# Reading a minibinder's interface with an OmpA family protein

The target is an OmpA family protein from Paracoccaceae: MIRGALISLAALAAAFPLHALELELPGVSELSHEETESATYYSLPVSPWLGTGAEMMTVEGALARSVWQVQDYSGNSAQLMASLRGQIEAQGYAPVFACDATLCGGFDFRFAMDVTPEPAMHVDLGDYSYFVAQLEGVAGTEYVGVLTSRGGTRGFVHMVRISPADMIPVSVGVSTRSPDGDEIVDLRESLTVQGTATLTDLSFATGSSTLAEGDYPSLMDLAAFLIDNPDIRVVLVGHTDAEGSLEGNIALSRSRAEAVRSFLIQSLGVSAAQLGAEGVGYLAPRANNASDEGRQQNRRVEVVVTSTR

The starting design is a 72-residue minibinder: SAAYDVARAFGLPEDLAERVERHVRRLIARGDSTDDQLLSVGRESFRSVGLDERALEEFRARFRAAIAEIRQ

The predicted pose of the binder on its target:
């Protein structure tokens, strides 16, 4: 047998050890929680909630937990899970159990799971997916538990990795774009792939349409993108929370979009022909206006590609 | 019943309030849940009812007191 074939056969046992599980998340993502614990017992549900409980698999191991938030996620929890499950299975993990929201047992199953609290992780009780997998190795069995959900325009991924107890706990490796510098760069990808993006770094005084003085990396990246792509046209769309009248909020949100448009033209040299500005007030909420967190998410300016080519 | 009484006072249906109490007691008996994780049982049960921000803040305070009472 040639050297390549021997390496392939040995990889089933030793030649390609899976040192870390690596997952790619869609879009710009942010680590919101991470914790590790040496040699402990951890319990994972492995059946739906059946009247008085779910079947629990208790494993001893080194625990690593991480929670990621995917910005501007437009899919549901099942779509997010399908991508992650495909990657986990492609890395040699065998499925143990999977279910979605109501088929899991809804509220009751949610509290069979050991899940990081808000704000790091959010579970929509009508839209979550759960998956457990295992990988048998020479050092013992490794387990991975994944919970996906959605809140507002964010996707949420809660991951636990349980390695053999004598190992140092290592979190699932995540390949994604950082919201800091990479968020600015990833604006271009969001506009190209999804046709929309949210400008996350804008600052307006309360009740004002005047853009505060400062540097706005999102606007610099948007300007560079539009200058590089003179055939692309966008509309800046202002949004508000539901405090005040609809008529007033449409006017305010439009004025804020116009201020951003003027800054792009006058300060950053974008062609006026590439830029529109509209305000929709509170008519397109991203989150529930009943909470402060939801109102903050709704106070935004979005960029919508309107050129069809 | 301490968590049950708080849940009922803020408008949860009877059978959901019973499930809230049952989960809080089960998680306390396990001994590895934080107060924030226990508070999540109460808070998340109200998403379909929709408490306003002031009511939710009052609920948190009273539910935390109920958790402390159950831990005794």
């Amino acid at each position: 047998m040639i050297r390549g074939a021997l390496i392939s056969l040995a990889a089933l046992a030793a030649a390609f050890p899976l040192h870390a599980l690596e997952l790619e998340l869609p879009g710009v993502s942010e680590l919101s929680h991470e914790e590790t614990e040496s040699a402990t017992y951890y319990s994972l549900p492995v059946s739906p909630w059946l009247g008085t409980g779910a079947e629990m698999m208790t494993v001893e191991g080194a625990l690593a937990r991480s929670v990621w938030q995917v910005q501007d996620y437009s899919g549901n929890s099942a779509q997010l899970m399908a991508s992650l499950r495909g990657q986990i299975e492609a890395q040699g993990y065998a499925p143990v159990f999977a279910c979605d929201a109501t088929l899991c047992g809804g509220f009751d199953f949610r509290f069979a799971m050991d899940v990081t609290p808000e704000p790091a992780m959010h579970v929509d009780l009508g839209d979550y997916s759960y998956f457990v997998a295992q990988l048998e190795g020479v050092a013992g069995t490794e387990y991975v538990g994944v919970l996906t959900s959605r809140g507002g325009t964010r996707g949420f991924v809660h991951m636990v990795r349980i390695s053999p107890a004598d190992m140092i706990p290592v979190s699932v490796g995540v390949s994604t774009r950082s919201p800091d510098g990479d968020e600015i760069v990833d604006l271009r990808e969001s506009l190209t792939v999804q046709g929309t993006a949210t400008l996350t770094d804008l600052s307006f005084a309360t009740g004002s349409s005047t853009l505060a003085e400062g540097d706005y990396p999102s606007l610099m990246d948007l300007a560079a993108f539009l200058i590089d792509n003179p055939d692309i046209r966008v509309v800046l769309v202002g949004h508000t929370d539901a405090e005040g009248s609809l008529e007033g909020n449409i006017a305010l949100s439009r004025s804020r979009a116009e201020a951003v448009r003027s800054f792009l033209i006058q300060s950053l040299g974008v062609s006026a022909a590439q830029l529109g500005a509209e305000g929709v007030g509170y008519l397109a909420p991203r989150a529930n206006n009943a909470s402060d967190e939801g109102r903050q998410q709704n106070r935004r300016v979005e960029v919508v590609v309107t050129s069809t080519r | 019943s301490a968590a049950y009484d708080v849940a009922r006072a803020f408008g949860l249906p009877e059978d959901l309030a019973e499930r809230v109490e049952r989960h809080v007691r089960r998680l306390i008996a396990r001994g590895d849940s934080t107060d924030d994780q226990l508070l999540s049982v109460g808070r998340e049960s109200f998403r379909s009812v929709g408490l306003d921000e002031r009511a939710l803040e009052e609920f948190r305070a009273r539910f935390r007191a109920a958790i402390a009472e159950i831990r005794q």

The site has two parts. A helical stretch of the target presents aromatic F107 and F111 beside charged D108 and R110, and a loop supplies P117, E118 and M121 through L125. The binder meets them with its second and third helices.

Every structure and outcome here is computed, and none comes from a binding measurement. Each variant is compared with the template, the best design so far, and all replacements are in the binder.

## E44N

Binder E44, on helix 3, forms a salt bridge with target R110 and rests against F111. How does E44N stack up against the template on binding?

Prediction: Far behind it. No reliable bound arrangement emerges. Asparagine is shorter and neutral, so losing the pairing with R110 is a likely cause.

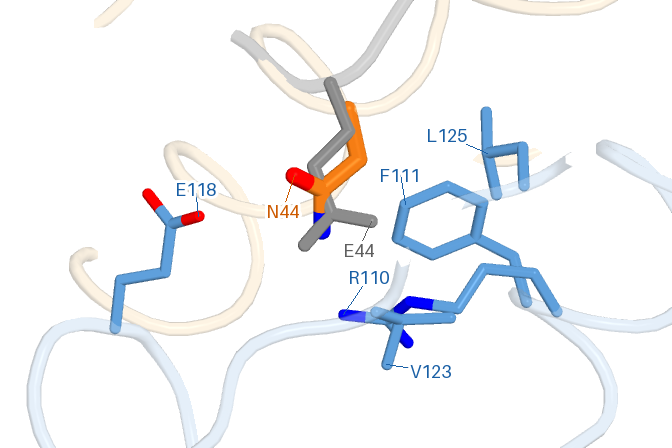
E44N laid onto the template's pose near target R110 and F111, with the old side chain gray, the new one orange and target residues blue. Dashes in these pictures mark polar contacts in a single prediction; the discussion ignores those that don't recur across predictions.

## R30M

Binder R30, on helix 2, has no lasting contact with the target. Would methionine make the complex more or less stable?

Prediction: Much less stable. The binder's placement becomes uncertain, which direct contacts do not explain.

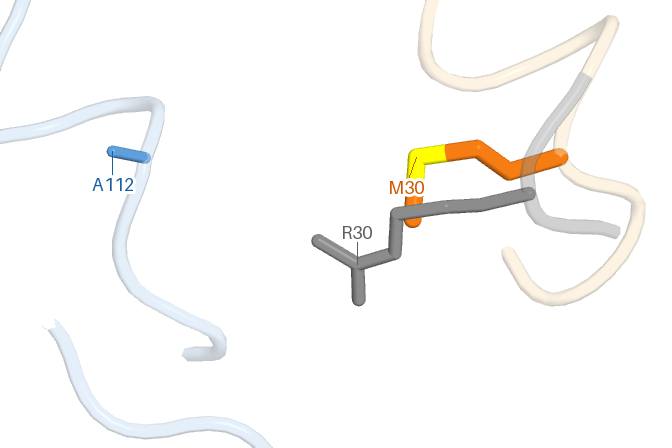
R30M beside target A112.

## L51F/D52L

Neither of these binder loop residues steadily touches the target. Is L51F/D52L beneficial, detrimental or neutral?

Prediction: Strongly detrimental. The variant finds no dependable fit. Added hydrophobic bulk may disturb the loop, though neither replacement can be singled out.

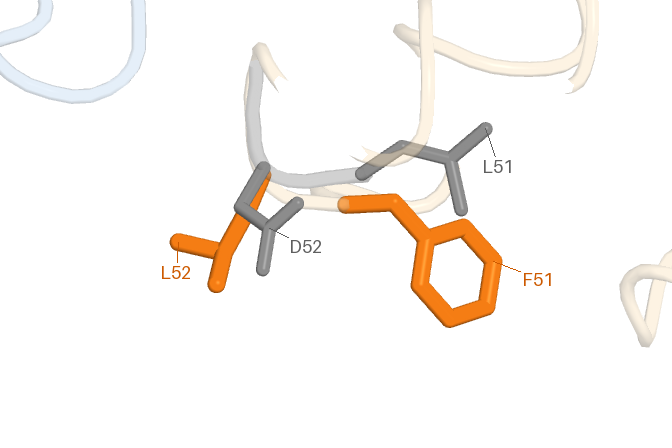
L51F/D52L laid onto the template's pose, with no target residue close enough to draw.

## E44Y

Tyrosine replaces the binder glutamate that contacts target R110 and F111. Where does E44Y stand against the template on binding?

Prediction: Behind it. Its docking is unresolved. An aromatic ring apparently cannot stand in for the negative charge, which asparagine also lacks.

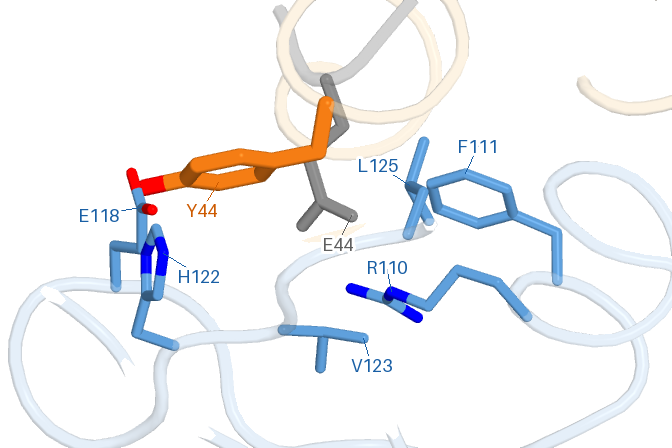
E44Y laid onto the template's pose near target R110, F111 and V123.

## V20K/R47N

Binder V20, on helix 2, touches target F107. Binder R47, on helix 3, pairs with target E118 and hydrogen bonds to H122 and the V123 backbone. Would V20K/R47N make the complex more or less stable?

Prediction: Much less stable. No convincing complex forms. A charge against the F107 ring is a plausible cost, but the two effects cannot be separated.

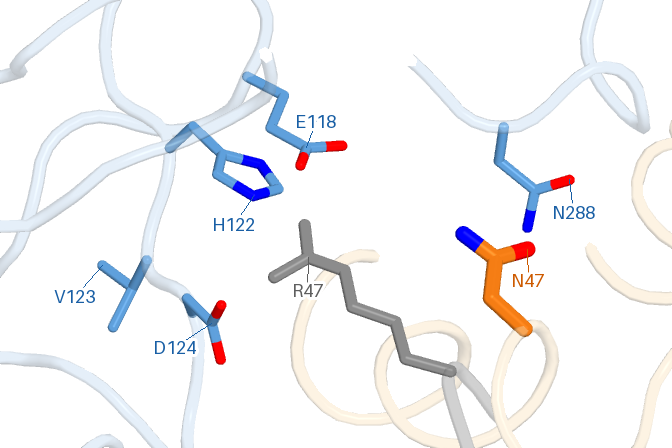
R47N laid onto the template's pose near target E118, H122 and V123.

## D52L/E53I

These binder acids lie where the loop enters helix 4, without steady target contacts. Which label fits D52L/E53I: beneficial, detrimental or neutral?

Prediction: Strongly detrimental. The binding geometry is uncertain, and contacts offer no explanation. Both variants containing D52L fare badly, so the aspartate may help cap helix 4, but it is never replaced alone.

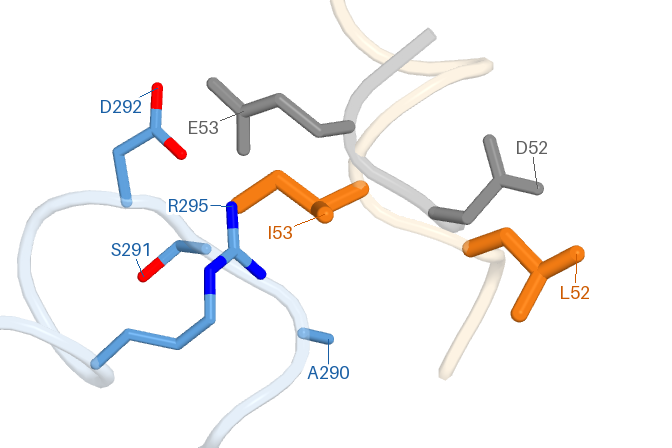
D52L/E53I laid onto the template's pose near target A290, S291, D292 and R295.

## H23F

Binder H23, on helix 2, nestles among target W49, F107, D108 and F111, hydrogen bonding to D108. How does H23F compare with the template on binding?

Prediction: Behind it. The variant cannot be placed reliably. Phenylalanine keeps a ring but has no polar group, which may matter beside D108.

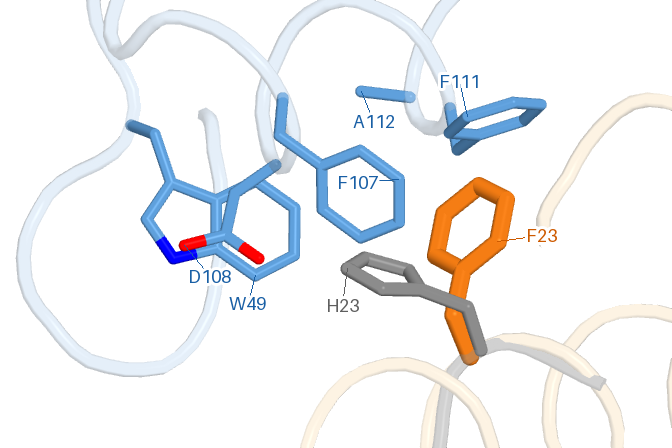
H23F laid onto the template's pose among target W49, F107, D108 and F111.

## Q37V

Binder Q37, on helix 3, leans on target P117. With valine there, is the complex more or less stable?

Prediction: Much less stable. No clear binding mode remains. Short, branched valine may fail to reach P117, and it suits helices less well than glutamine.

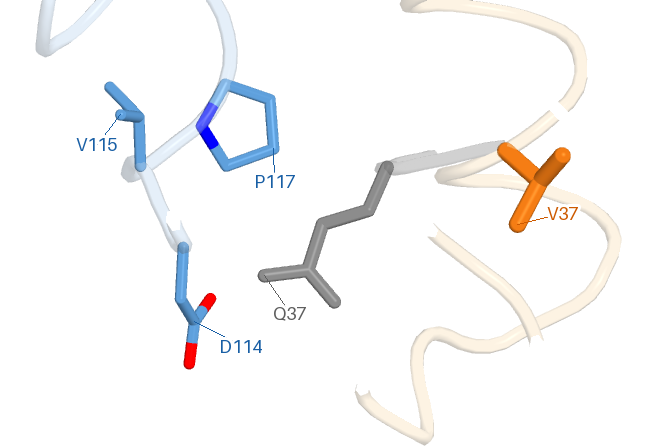
Q37V laid onto the template's pose near target D114, V115 and P117.

## H23Y/R47S

Binder H23 contacts the target's aromatic cluster and D108, while binder R47 engages E118, H122 and V123. Is H23Y/R47S beneficial, detrimental or neutral?

Prediction: Neutral, so the starting design remains the template. The binder shifts. Y23 touches target F107 and F111 and keeps the D108 hydrogen bond, while S47 bonds to H122 and touches D124. Binder E44 gains contact with target V123, but binder L16 loses F107, and binder R26 and E44 lose F111. Gains and losses may cancel.

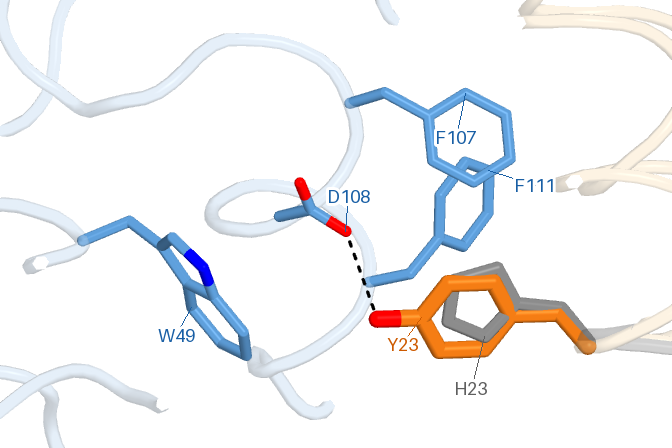
H23Y near target W49, F107, D108 and F111, with the old binder laid onto the new pose.

## R19K/R47S

Binder R19, on helix 2, lies against target F107 and forms a salt bridge with D108, while binder R47 holds the target loop. How does R19K/R47S stack up on binding?

Prediction: Far ahead, and it becomes the template. K19 keeps both contacts, and S47 meets target D124 and hydrogen bonds to the L125 backbone. Binder S40 now bonds to the target E118 backbone and binder V41 reaches F107, although binder H23 lets go of W49 and D108.

Small serine may let helix 3 settle closer to the loop. Still, R47S also appears in the preceding neutral variant, so the credit belongs to the pair.

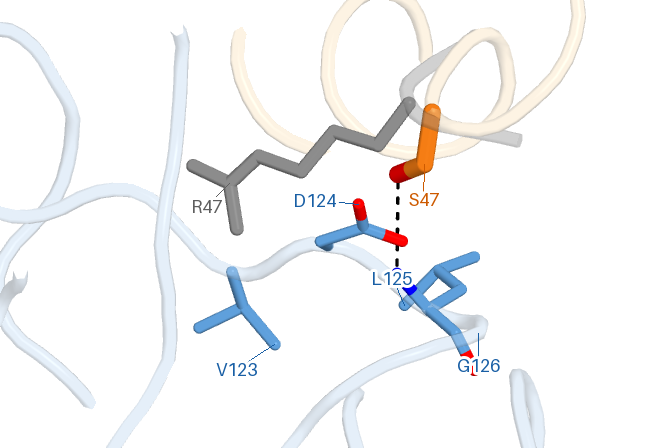
R47S beside target V123 through G126, with the old binder laid onto the new pose.

## S47K

Binder S47 now contacts target D124 and the L125 backbone. Would lysine leave the complex more or less stable?

Prediction: Much less stable. K47 only grazes D124 despite their opposite charges, and the backbone hydrogen bond disappears. Close fit seems to matter more than charge here.

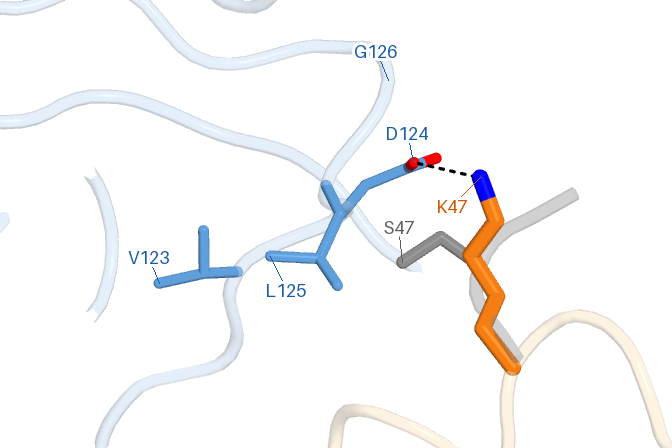
S47K beside target V123, D124, L125 and G126.

## R43T

Binder R43, on helix 3, lies along target E118 and forms a salt bridge with it. Is R43T beneficial, detrimental or neutral?

Prediction: Beneficial, and it joins the template. T43 hydrogen bonds to E118. Binder R60 also loses its salt bridge to E118, and binder E44 leaves target F111. A short polar side chain may serve better than flexible, exposed ion pairs because it costs less to hold still.

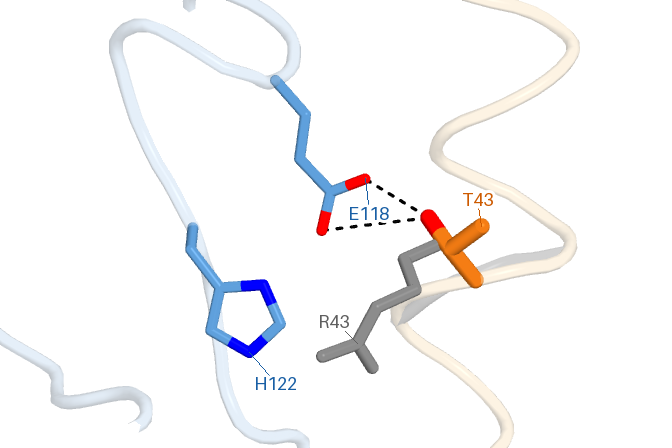
R43T near target E118 and H122.

## V41I/E44D

Binder V41, on helix 3, touches target F107 and F111. Binder E44 pairs with target R110, bonds to the V123 backbone and sits near the like-charged E118. Where does V41I/E44D stand on binding?

Prediction: Far behind the template. Those contacts survive, and D44 even adds a hydrogen bond to target H122, so contacts do not explain the drop. Extra bulk at 41 or shorter reach at 44 could strain the fit.

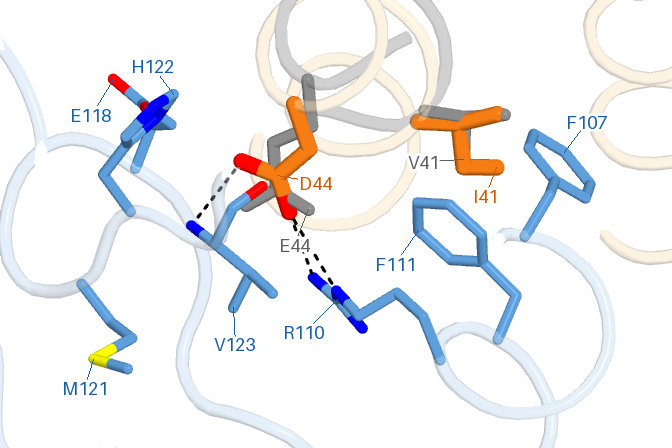
V41I/E44D facing target F107, R110, F111, E118, H122 and V123.

## R54D

Binder R54, on helix 4, has no regular partner on the target. Would reversing its charge make the complex more or less stable?

Prediction: About equally stable, and the template keeps R54. D54 has no steady partner either, which probably explains the tolerance.

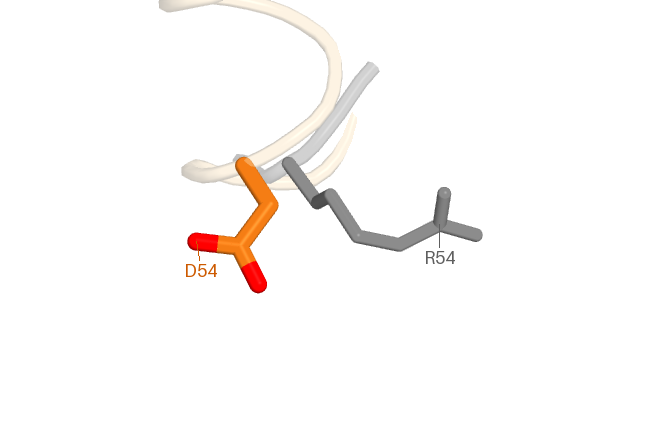
R54D, with no target residue close enough to draw.

## K19F/S47Y

Binder K19 contacts target F107 and D108, while binder S47 contacts D124 and L125. Is K19F/S47Y beneficial, detrimental or neutral?

Prediction: Strongly detrimental. F19 still touches F107, and Y47 spreads across target D124, L125 and G126. However, the D108 salt bridge and L125 hydrogen bond are gone. Extra surface contact apparently cannot compensate, though either replacement could be responsible.

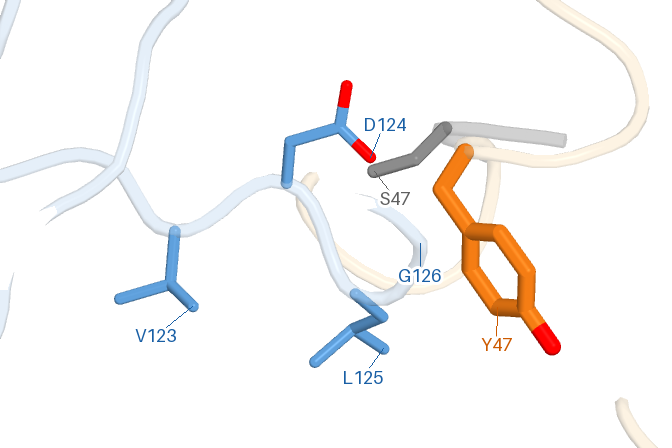
S47Y beside target V123, D124, L125 and G126.

## R26V

Binder R26, on helix 2, bonds to the target F111 backbone in the starting design but has no persistent contact in the template. How does R26V compare on binding?

Prediction: Roughly level, so R26 stays. V26 makes no lasting contact either, suggesting that this position now contributes little.

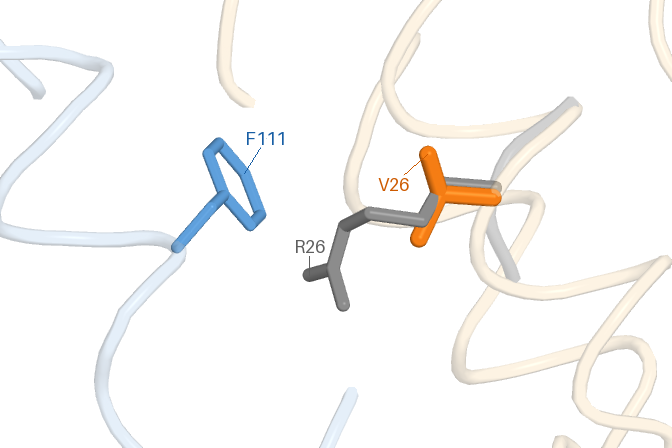
R26V near target F111.

## F46M

Binder F46, on helix 3, does not steadily touch the target. Would methionine make the complex more or less stable?

Prediction: More stable, and F46M is carried forward. M46 has no steady target contact to explain the gain. Its flexible side chain might improve packing within the binder.

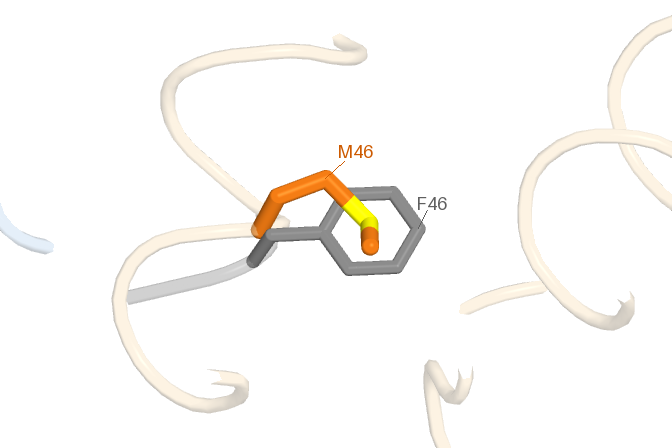
F46M, with no target residue close enough to draw.

## The resulting design

The best design overall carries R19K/R43T/F46M/R47S: SAAYDVARAFGLPEDLAEKVERHVRRLIARGDSTDDQLLSVGTESMSSVGLDERALEEFRARFRAAIAEIRQ

It is predicted to bind far better than the starting design, with a confidently modelled interface.

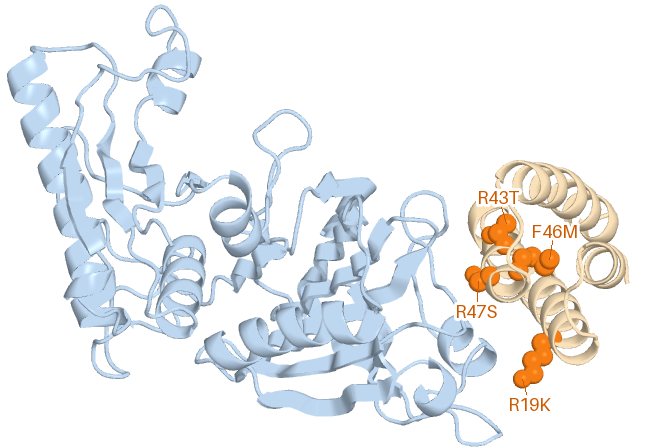
The final complex, with the target pale blue, the binder pale orange and side chains that differ from the start as orange spheres.

## What this target wants

The predictions favor covering target F107 and F111 with binder L16, V20, H23 and V41, flanked by two salt bridges: binder K19 to target D108, and binder E44 to target R110. Position 44 does best as glutamate, and position 23 appears to prefer a ring with a polar group.

Along the target loop, they favor small polar side chains, with binder S40 and T43 hydrogen bonding to E118 and S47 tucked against D124. Binder D36 and Q37 cover target P117, and methionine is preferred to phenylalanine at binder position 46.

They argue against removing the charge at binder position 44, putting bulky residues at 47 or placing valine at 37. Hydrophobic replacements at 30 and around 51 to 53 are also disfavored, so a residue without target contacts is not necessarily free to change.